The surface we are looking at is largely helical and rich in phenylalanine, with lysines around its edges. It belongs to a DUF6973 domain-containing protein from Polaribacter, and a three-helix minibinder of 81 residues lies across it.

Here is the target: MSFKEIIKTIKIGQFKQLVIWFFKHPFFLVSAVFATLQTLKIAQKEFPNIHGNHNKANAFRHALWNILIAKKCRIFSDNLNKVVNWTTTFTDWHEDFVINDELPRLMDLHNNAVGRKLFLAWKDEKTKTIAKLLKMELTNAKLIITKEGFNGVNNNSLVFLE

And here is the starting binder: SALTRDELVRVAKIFAFQLSTDDNDGDYSEDDKREAMRALRDLVRSIARKPTLEAKLRAIALFFILAVEAAEEHANASDDD

This is the structural model for those sequences.
């Protein structure tokens, strides 16, 4: 996955907000961009065969994305609340521009939030270790078929569709 | 002073190196980090002075392109001992 491919996914409305963030939060925005690139590279390495596990791969990618954004933002800020709040704001903004049915959107928001909780537990671990731990968390992930399926899922467990 | 391509390249390389290091690579000092943060603030200020939104967007895009290219070069070179 190249930077050129990532740019192609950026919509015109996203450009306006990214410009605002470049001037208001340049360090956090730069961190989020590099975290996104690293997430895509790791996810492609960990899930090279998309036929068998692509929905679990999506859950892995969303959780890792939030972990790495927060981890890179810590380079520039020791304030865990600020780092987590920025990560929430950035990833929620992205999910608002994705055209999805309601259930896939709820799944992605849930896995983003799980990732931010896992960051708090794993914040001092190396990225390679985090990727291993996160793959182990996928063995506990819950299959969601309907919106009502979320009623039994706690905020520490990843979810996937299929 | 005026924002040049060489200055964009310099700042982009500093940040690519800073953000490519996984945790405690050990070769980038706190003074280097402080200098990188100052350089990015100066770059942001320089881009804000450009006369049109289009000029600002082009400079921002160029910065990120250069930073990503530099990070990819560093990642390829750092598979050594």
């Amino acid at each position: 996955m190249s930077f050129k491919e990532i740019i192609k996914t950026i919509k015109i409305g996203q450009f306006k907000q990214l410009v605002i963030w470049f001037f208001k939060h340049p360090f956090f925005l730069v961190s989020a961009v590099f975290a996104t690139l690293q997430t895509l590279k790791i996810a492609q390495k960990e899930f090279p065969n998309i036929h068998g596990n692509h929905n679990k791969a999506n859950a892995f990618r969303h959780a890792l994305w939030n972990i790495l954004i927060a981890k890179k933002c810590r380079i520039f800020s020791d304030n865990l609340n600020k780092v987590v709040n920025w990560t929430t704001t950035f990833t929620d903004w992205h999910e608002d521009f994705v055209i999805n049915d309601e259930l896939p959107r709820l799944m992605d928001l849930h896995n983003n939030a799980v990732g931010r909780k896992l960051f708090l537990a794993w914040k001092d671990e190396k990225t390679k270790t985090i990727a291993k731990l996160l793959k182990m968390e996928l063995t506990n992930a819950k299959l969601i078929i309907t919106k009502e399926g979320f009623n039994g899922v706690n905020n520490n467990s990843l979810v996937f569709l299929e | 002073s005026a924002l040049t391509r060489d200055e964009l390249v310099r700042v982009a390389k500093i940040f690519a190196f800073q953000l490519s290091t996984d945790d405690n690579d050990g070769d980038y000092s706190e003074d280097d980090k402080r200098e990188a943060m100052r350089a990015l603030r100066d770059l942001v200020r320089s881009i804000a002075r450009k006369p049109t939104l289009e000029a600002k967007l082009r400079a921002i895009a160029l910065f990120f392109i250069l930073a990503v290219e530099a990070a990819e070069e560093h990642a390829n070179a750092s598979d050594d001992d």

Every structure and binding change I describe is a computer's prediction, with no experimental observation behind it. Each candidate carries a few swaps in the binder and is compared with the incumbent, the best design so far.

Here is the call for our first candidate, L19W with A67F: predicted binding is about flat. In the binder's first helix, L19 rests against target V30, F34, K72 and F76, with a backbone hydrogen bond to K72. Tryptophan keeps only F34 and picks up L37 and Q38. In the third helix, F67 extends alanine's contact with target F34 to V30 and V33. The larger side chains seem to trade one set of contacts for another, and the starting design stays.

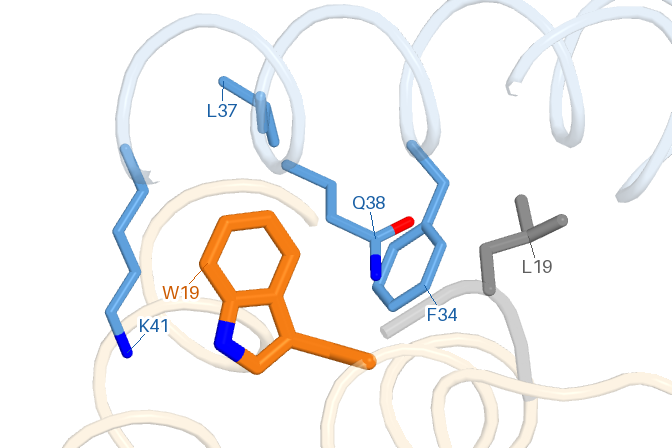
L19W by target F34, L37, Q38 and K41, with the old binder overlaid on the new pose, the old side chain gray, the new one orange and target residues blue. The close-ups each come from a single predicted structure, whose polar contacts are dashed; some don't hold up in repeat predictions, and the text doesn't count them.

Once K33E, L40A and L53N are introduced, the predicted interaction weakens sharply. The model cannot place this binder with confidence, so we have only the old contacts to reason from. In the second helix, K33 donates a hydrogen bond to the backbone of target I75, which glutamate cannot do, and L40 covers target P26 and F27, probably beyond alanine's reach. L53 merely grazes target V19.

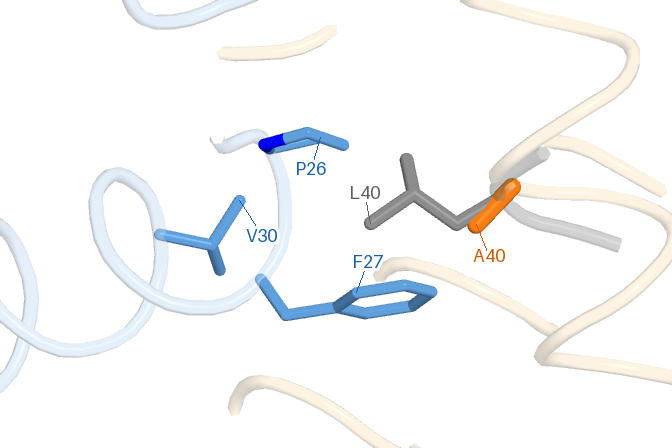
L40A overlaid on the earlier pose, beside target P26, F27 and V30.

For F15W, R41Q and I47D, the computed call is much worse, again without a dependable binding arrangement. The binder's F15 sits against target F27, V30 and F76, where tryptophan may be too bulky, and R41 lies along target F27. I47 meets target F22 and F23, so aspartate would bring a charge against two greasy rings. Any of the three could contribute.

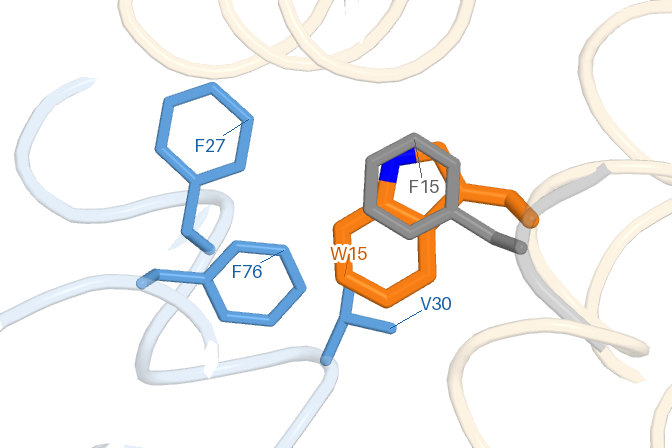
F15W overlaid on the earlier pose, near target F27, V30 and F76.

In simulations of the complex, the candidate with L40Y and A71M binds far less favorably than the incumbent. Its placement is uncertain. Both swaps add bulk where the binder already touches the target, L40 at P26 and F27, and A71 at F34, so crowding is a reasonable guess.

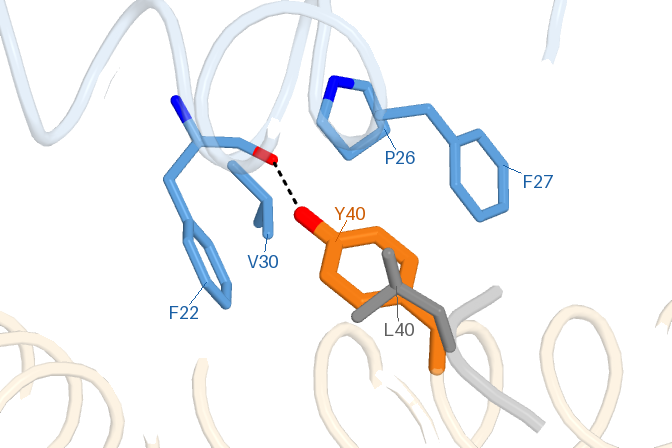
L40Y with target F22, P26, F27 and V30.

Here is the call for I47F with F63M: predicted binding is far down, and no reliable complex emerges. Both positions touch target F22, with I47 also reaching F23 and F63 reaching V30. Both replacements are still hydrophobic, which suggests that shape matters here as well as greasiness.

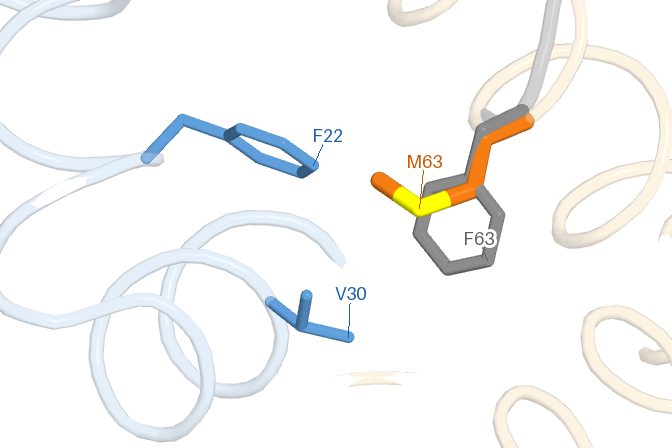
F63M overlaid on the earlier pose, next to target F22 and V30.

Once L57E and I65V go into the third helix, the modelled interaction strengthens. L57 touches target V19, whereas the glutamate lies against the target's F15. Position 65 goes from brushing target F3 to having no stable contact. Elsewhere, binder Y28, L40 and L43 gain contacts with target I75, V30 and F22 respectively, while the binder's F15 loses target F27. The benefit may come from this wider settling, and we cannot assign it to either swap. We carry both forward in a new incumbent.

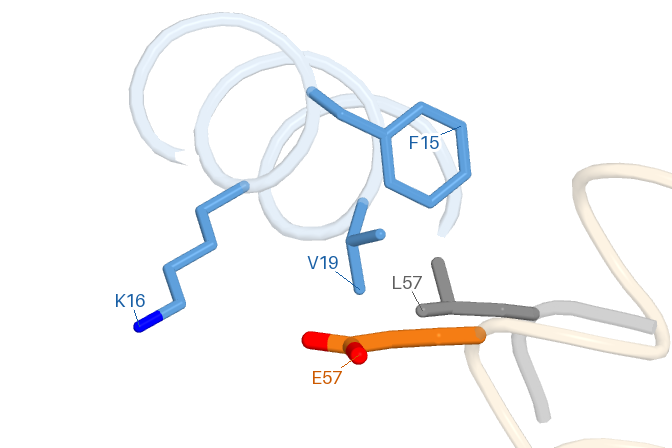
L57E among target F15, K16 and V19.

For D23G, R41A and A48T, the predicted call is much worse. D23, in the first helix, lies against target K128, while glycine only skims K126 and T127 and may also loosen the helix. Alanine at 41 gives up a faint contact with target F27. At 48, the branched threonine hardly meets target F23, where alanine sits snugly. Several small losses may be adding up.

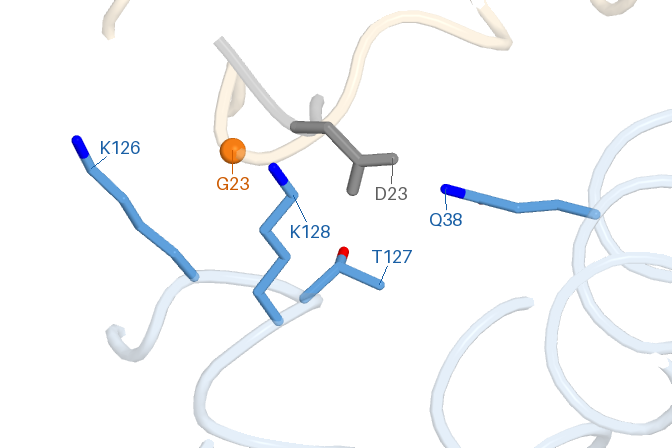
D23G near target Q38, K126, T127 and K128.

In simulations, the candidate carrying E54R, I60V and A75D binds about as favorably as the incumbent. Position 54 has no lasting contact with either charge. Valine at 60 keeps all of isoleucine's partners, target V19, F22 and F23, despite being smaller. Aspartate at 75 only brushes target K41, which alanine rests against. Binder E57 gains a salt bridge to target K16 and binder F15 regains F27, but L43 loses target F22. None of these swaps is kept.

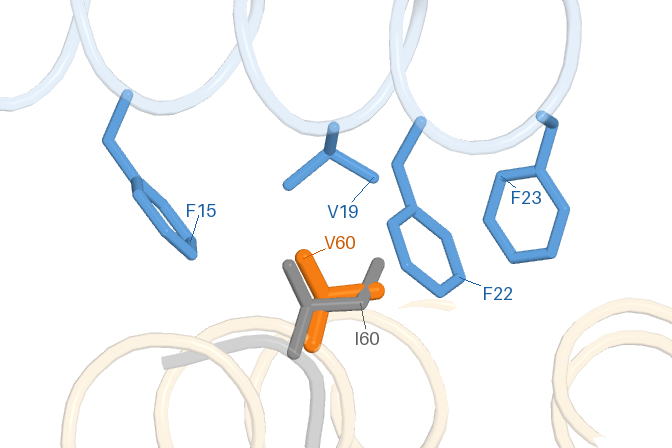
I60V with target F15, V19, F22 and F23.

Here is the call for M37K, V44M and F63E: expected binding is steeply down. The model finds no convincing way to seat this binder. M37 normally covers target F27 and F76, V44 nestles among F22, F23 and P26, and F63 touches F22. We are putting two charges onto aromatic surface and a longer chain into a compact site, and each is plausibly costly.

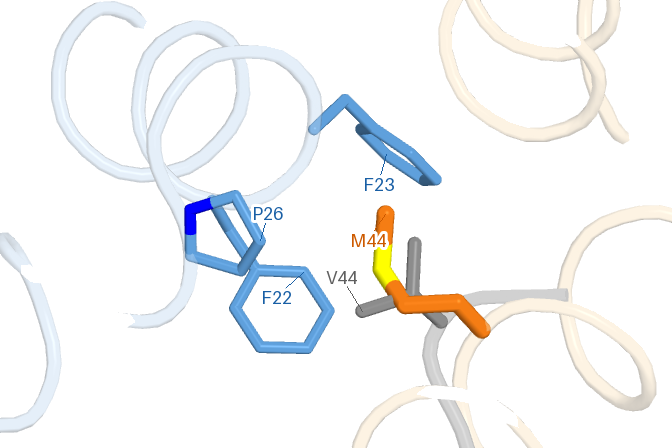
V44M beside target F22, F23 and P26.

Once V65T, V68N and A71P are introduced, the computed interaction weakens greatly, leaving the docking in doubt. V65 has no regular partner, but V68 contacts target F3, K4 and L37, a mostly nonpolar patch that should suit asparagine poorly. Proline at 71, where alanine meets target F34, removes a backbone hydrogen-bond donor and could distort the third helix.

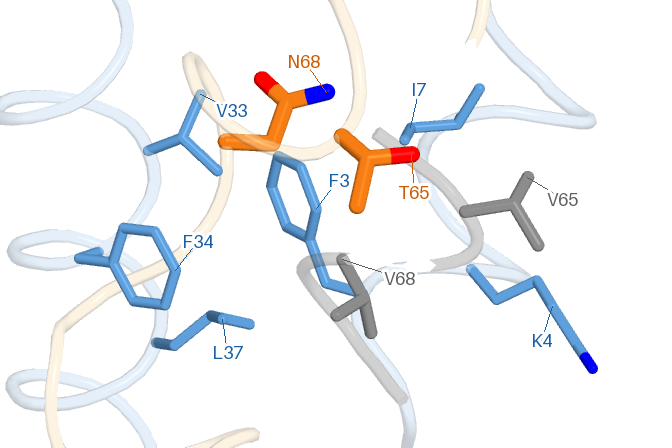
V68N and V65T overlaid on the earlier pose, near target F3, K4, I7 and L37.

For V44T with F64N, the modelled call is far worse, with no trustworthy placement. Threonine is close to valine in shape, but brings a hydroxyl to target F22, F23 and P26. Asparagine replaces a ring that spans target F22, L29, V30 and V33. Polar groups probably pay to shed their water here and find little to bond with.

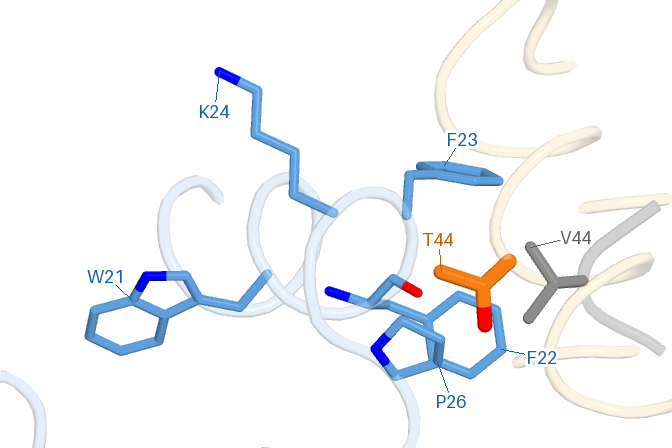
V44T overlaid on the earlier pose, by target F22, F23 and P26.

In simulations, the candidate with D22H and A75L binds much less favorably than the incumbent. D22 only grazes target Q38 and T127, while histidine hydrogen-bonds to the backbone of K71 and leans on I75. Leucine at 75 keeps the contact with target K41 and adds a backbone hydrogen bond. Meanwhile binder Y28 loses target I75, and L40 loses V30. The contacts alone do not explain so large a drop, though removing an acid near lysines may play a part.

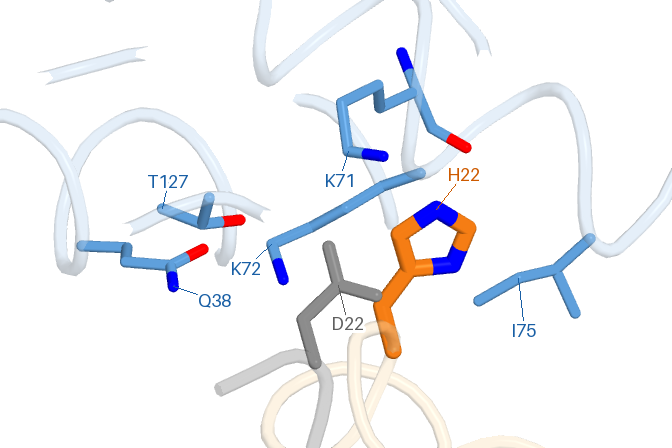
D22H among target Q38, K71, K72, I75 and T127.

Here is the call for F15Y with L43F: predicted binding is far down, and the model cannot settle on a complex. In the incumbent, the binder's F15 touches target V30 and F34, and L43 touches F22. An added hydroxyl at one site or a wider side chain at the other may be more than the packing can accommodate.

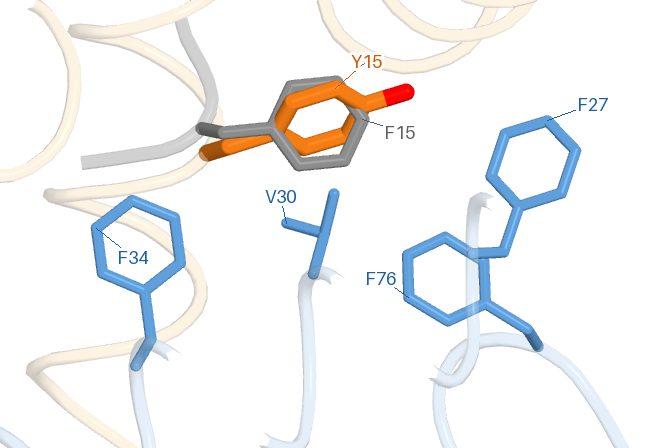
F15Y with target F27, V30, F34 and F76.

Once M37L, R41Y and I47E are introduced along the second helix, the predicted interaction weakens drastically, and the binder's position is unresolved. Leucine is less adaptable than the methionine on target F27 and F76, and tyrosine puts a ring where arginine just brushes F27. Glutamate, like aspartate earlier, would bring charge to target F22 and F23. That makes it a suspect, though it is never tested alone.

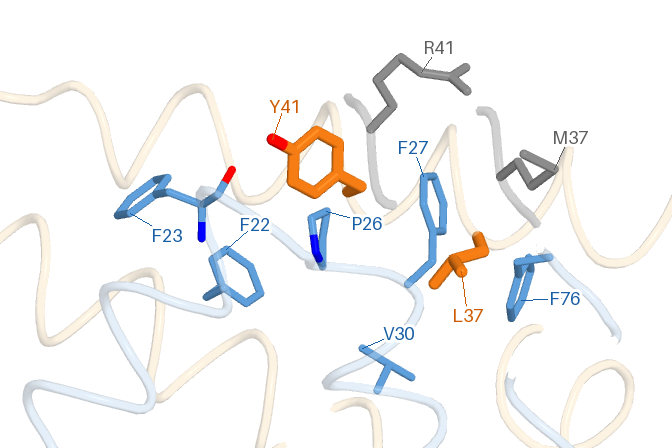
M37L and R41Y overlaid on the earlier pose, near target P26, F27 and F76.

For D23E, A48G and E69D, the computed call is much worse. E23 exchanges aspartate's contact with target K128 for a salt bridge to K71 and a hydrogen bond to T127. But glycine at 48 leaves target F23, and the shorter acid at 69 loses its salt bridge to K4. Binder A16, Y28 and A61 also lose target F34, I75 and F15 respectively. The new polar contacts apparently cannot make up for the lost packing.

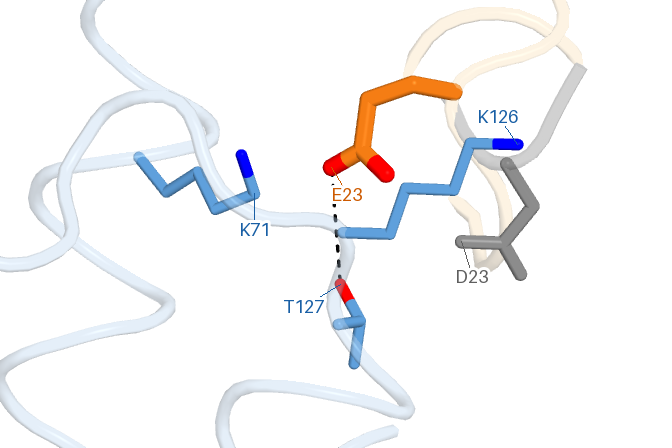
D23E beside target K71, K126 and T127, with the old binder overlaid on the new pose.

In simulations, the candidate with D22E, I60V and E69R binds far more favorably than the incumbent. Where D22 hardly reaches target Q38 and T127, the longer glutamate lies against Q38 and forms salt bridges with both K41 and K72. V60 again keeps target V19, F22 and F23, while R69 gives up the bridge to K4. The binder also shifts. Its F17 gains target I75 and F76, and its Q18 takes up V30 as F15 and L19 leave it. E22 is the most appealing explanation, but the three swaps arrive together, and all three pass into the new incumbent.

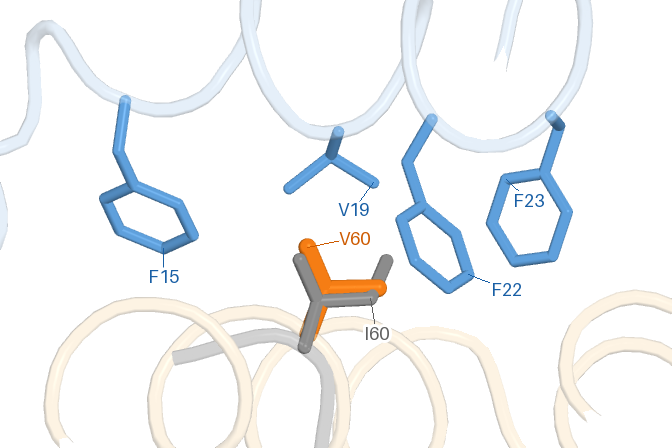
I60V against target F15, V19, F22 and F23.

Here is the call for F15I with E22Q: predicted binding is sharply down. The binder's F15 rests on target F34, while isoleucine only skims V30 and F34. Glutamine has glutamate's length without its charge, and it loses both salt bridges, just grazing target K72. The binder moves again, with L19 returning to target V30, K72 and F76 while F17 and Q18 lose their recent gains. This fits a role for the charge at 22, though the missing ring at 15 could matter too. The incumbent stays.

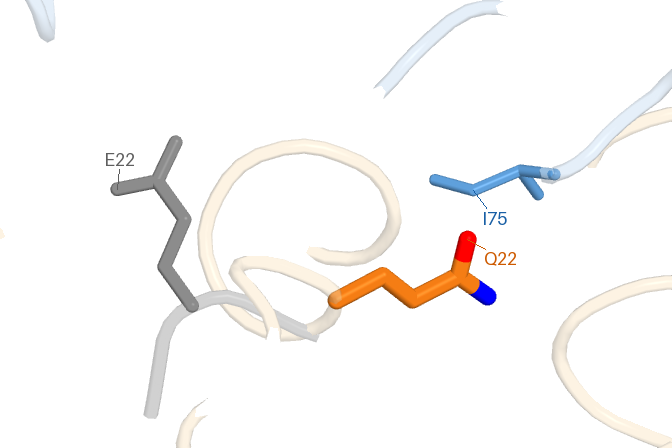
E22Q with target I75, the old binder overlaid on the new pose.

So our best design carries D22E, L57E, I60V, I65V and E69R. It is predicted to bind far better than the start, with a confidently modelled interface.

Here is its sequence: SALTRDELVRVAKIFAFQLSTEDNDGDYSEDDKREAMRALRDLVRSIARKPTLEAKERAVALFFVLAVRAAEEHANASDDD

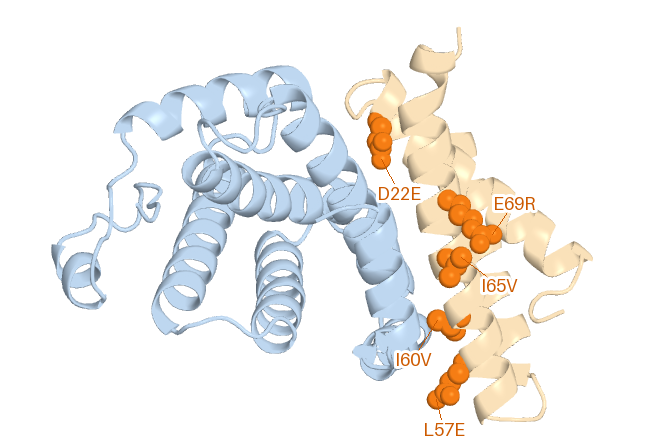
The whole final complex, with the target pale blue, the binder pale orange and side chains that differ from the start as orange spheres.

What does this target want from a binder? The predictions favor closely fitted hydrophobic side chains across its middle. Binder M37 and L40 cover target F27, while L43, V44, I47, F63 and a valine or isoleucine at 60 surround F22. A small alanine at 48 meets target F23. Binder F64 takes target L29 and V33, V68 takes F3, I7 and L37, and the rings of F15 and F17 take F34 and F76 respectively.

At the rim, the predictions favor polar groups that reach their partners: glutamate at 22 for target K41 and K72, Q18 bonding to S31 and K72, and K33 bonding to the backbone of I75. They argue against charged or polar groups on the aromatic patch, extra bulk in the second helix's contact face, and glycine or proline at helical contacts. Since every candidate combines swaps, take these as patterns across the series, with each position's share still uncertain.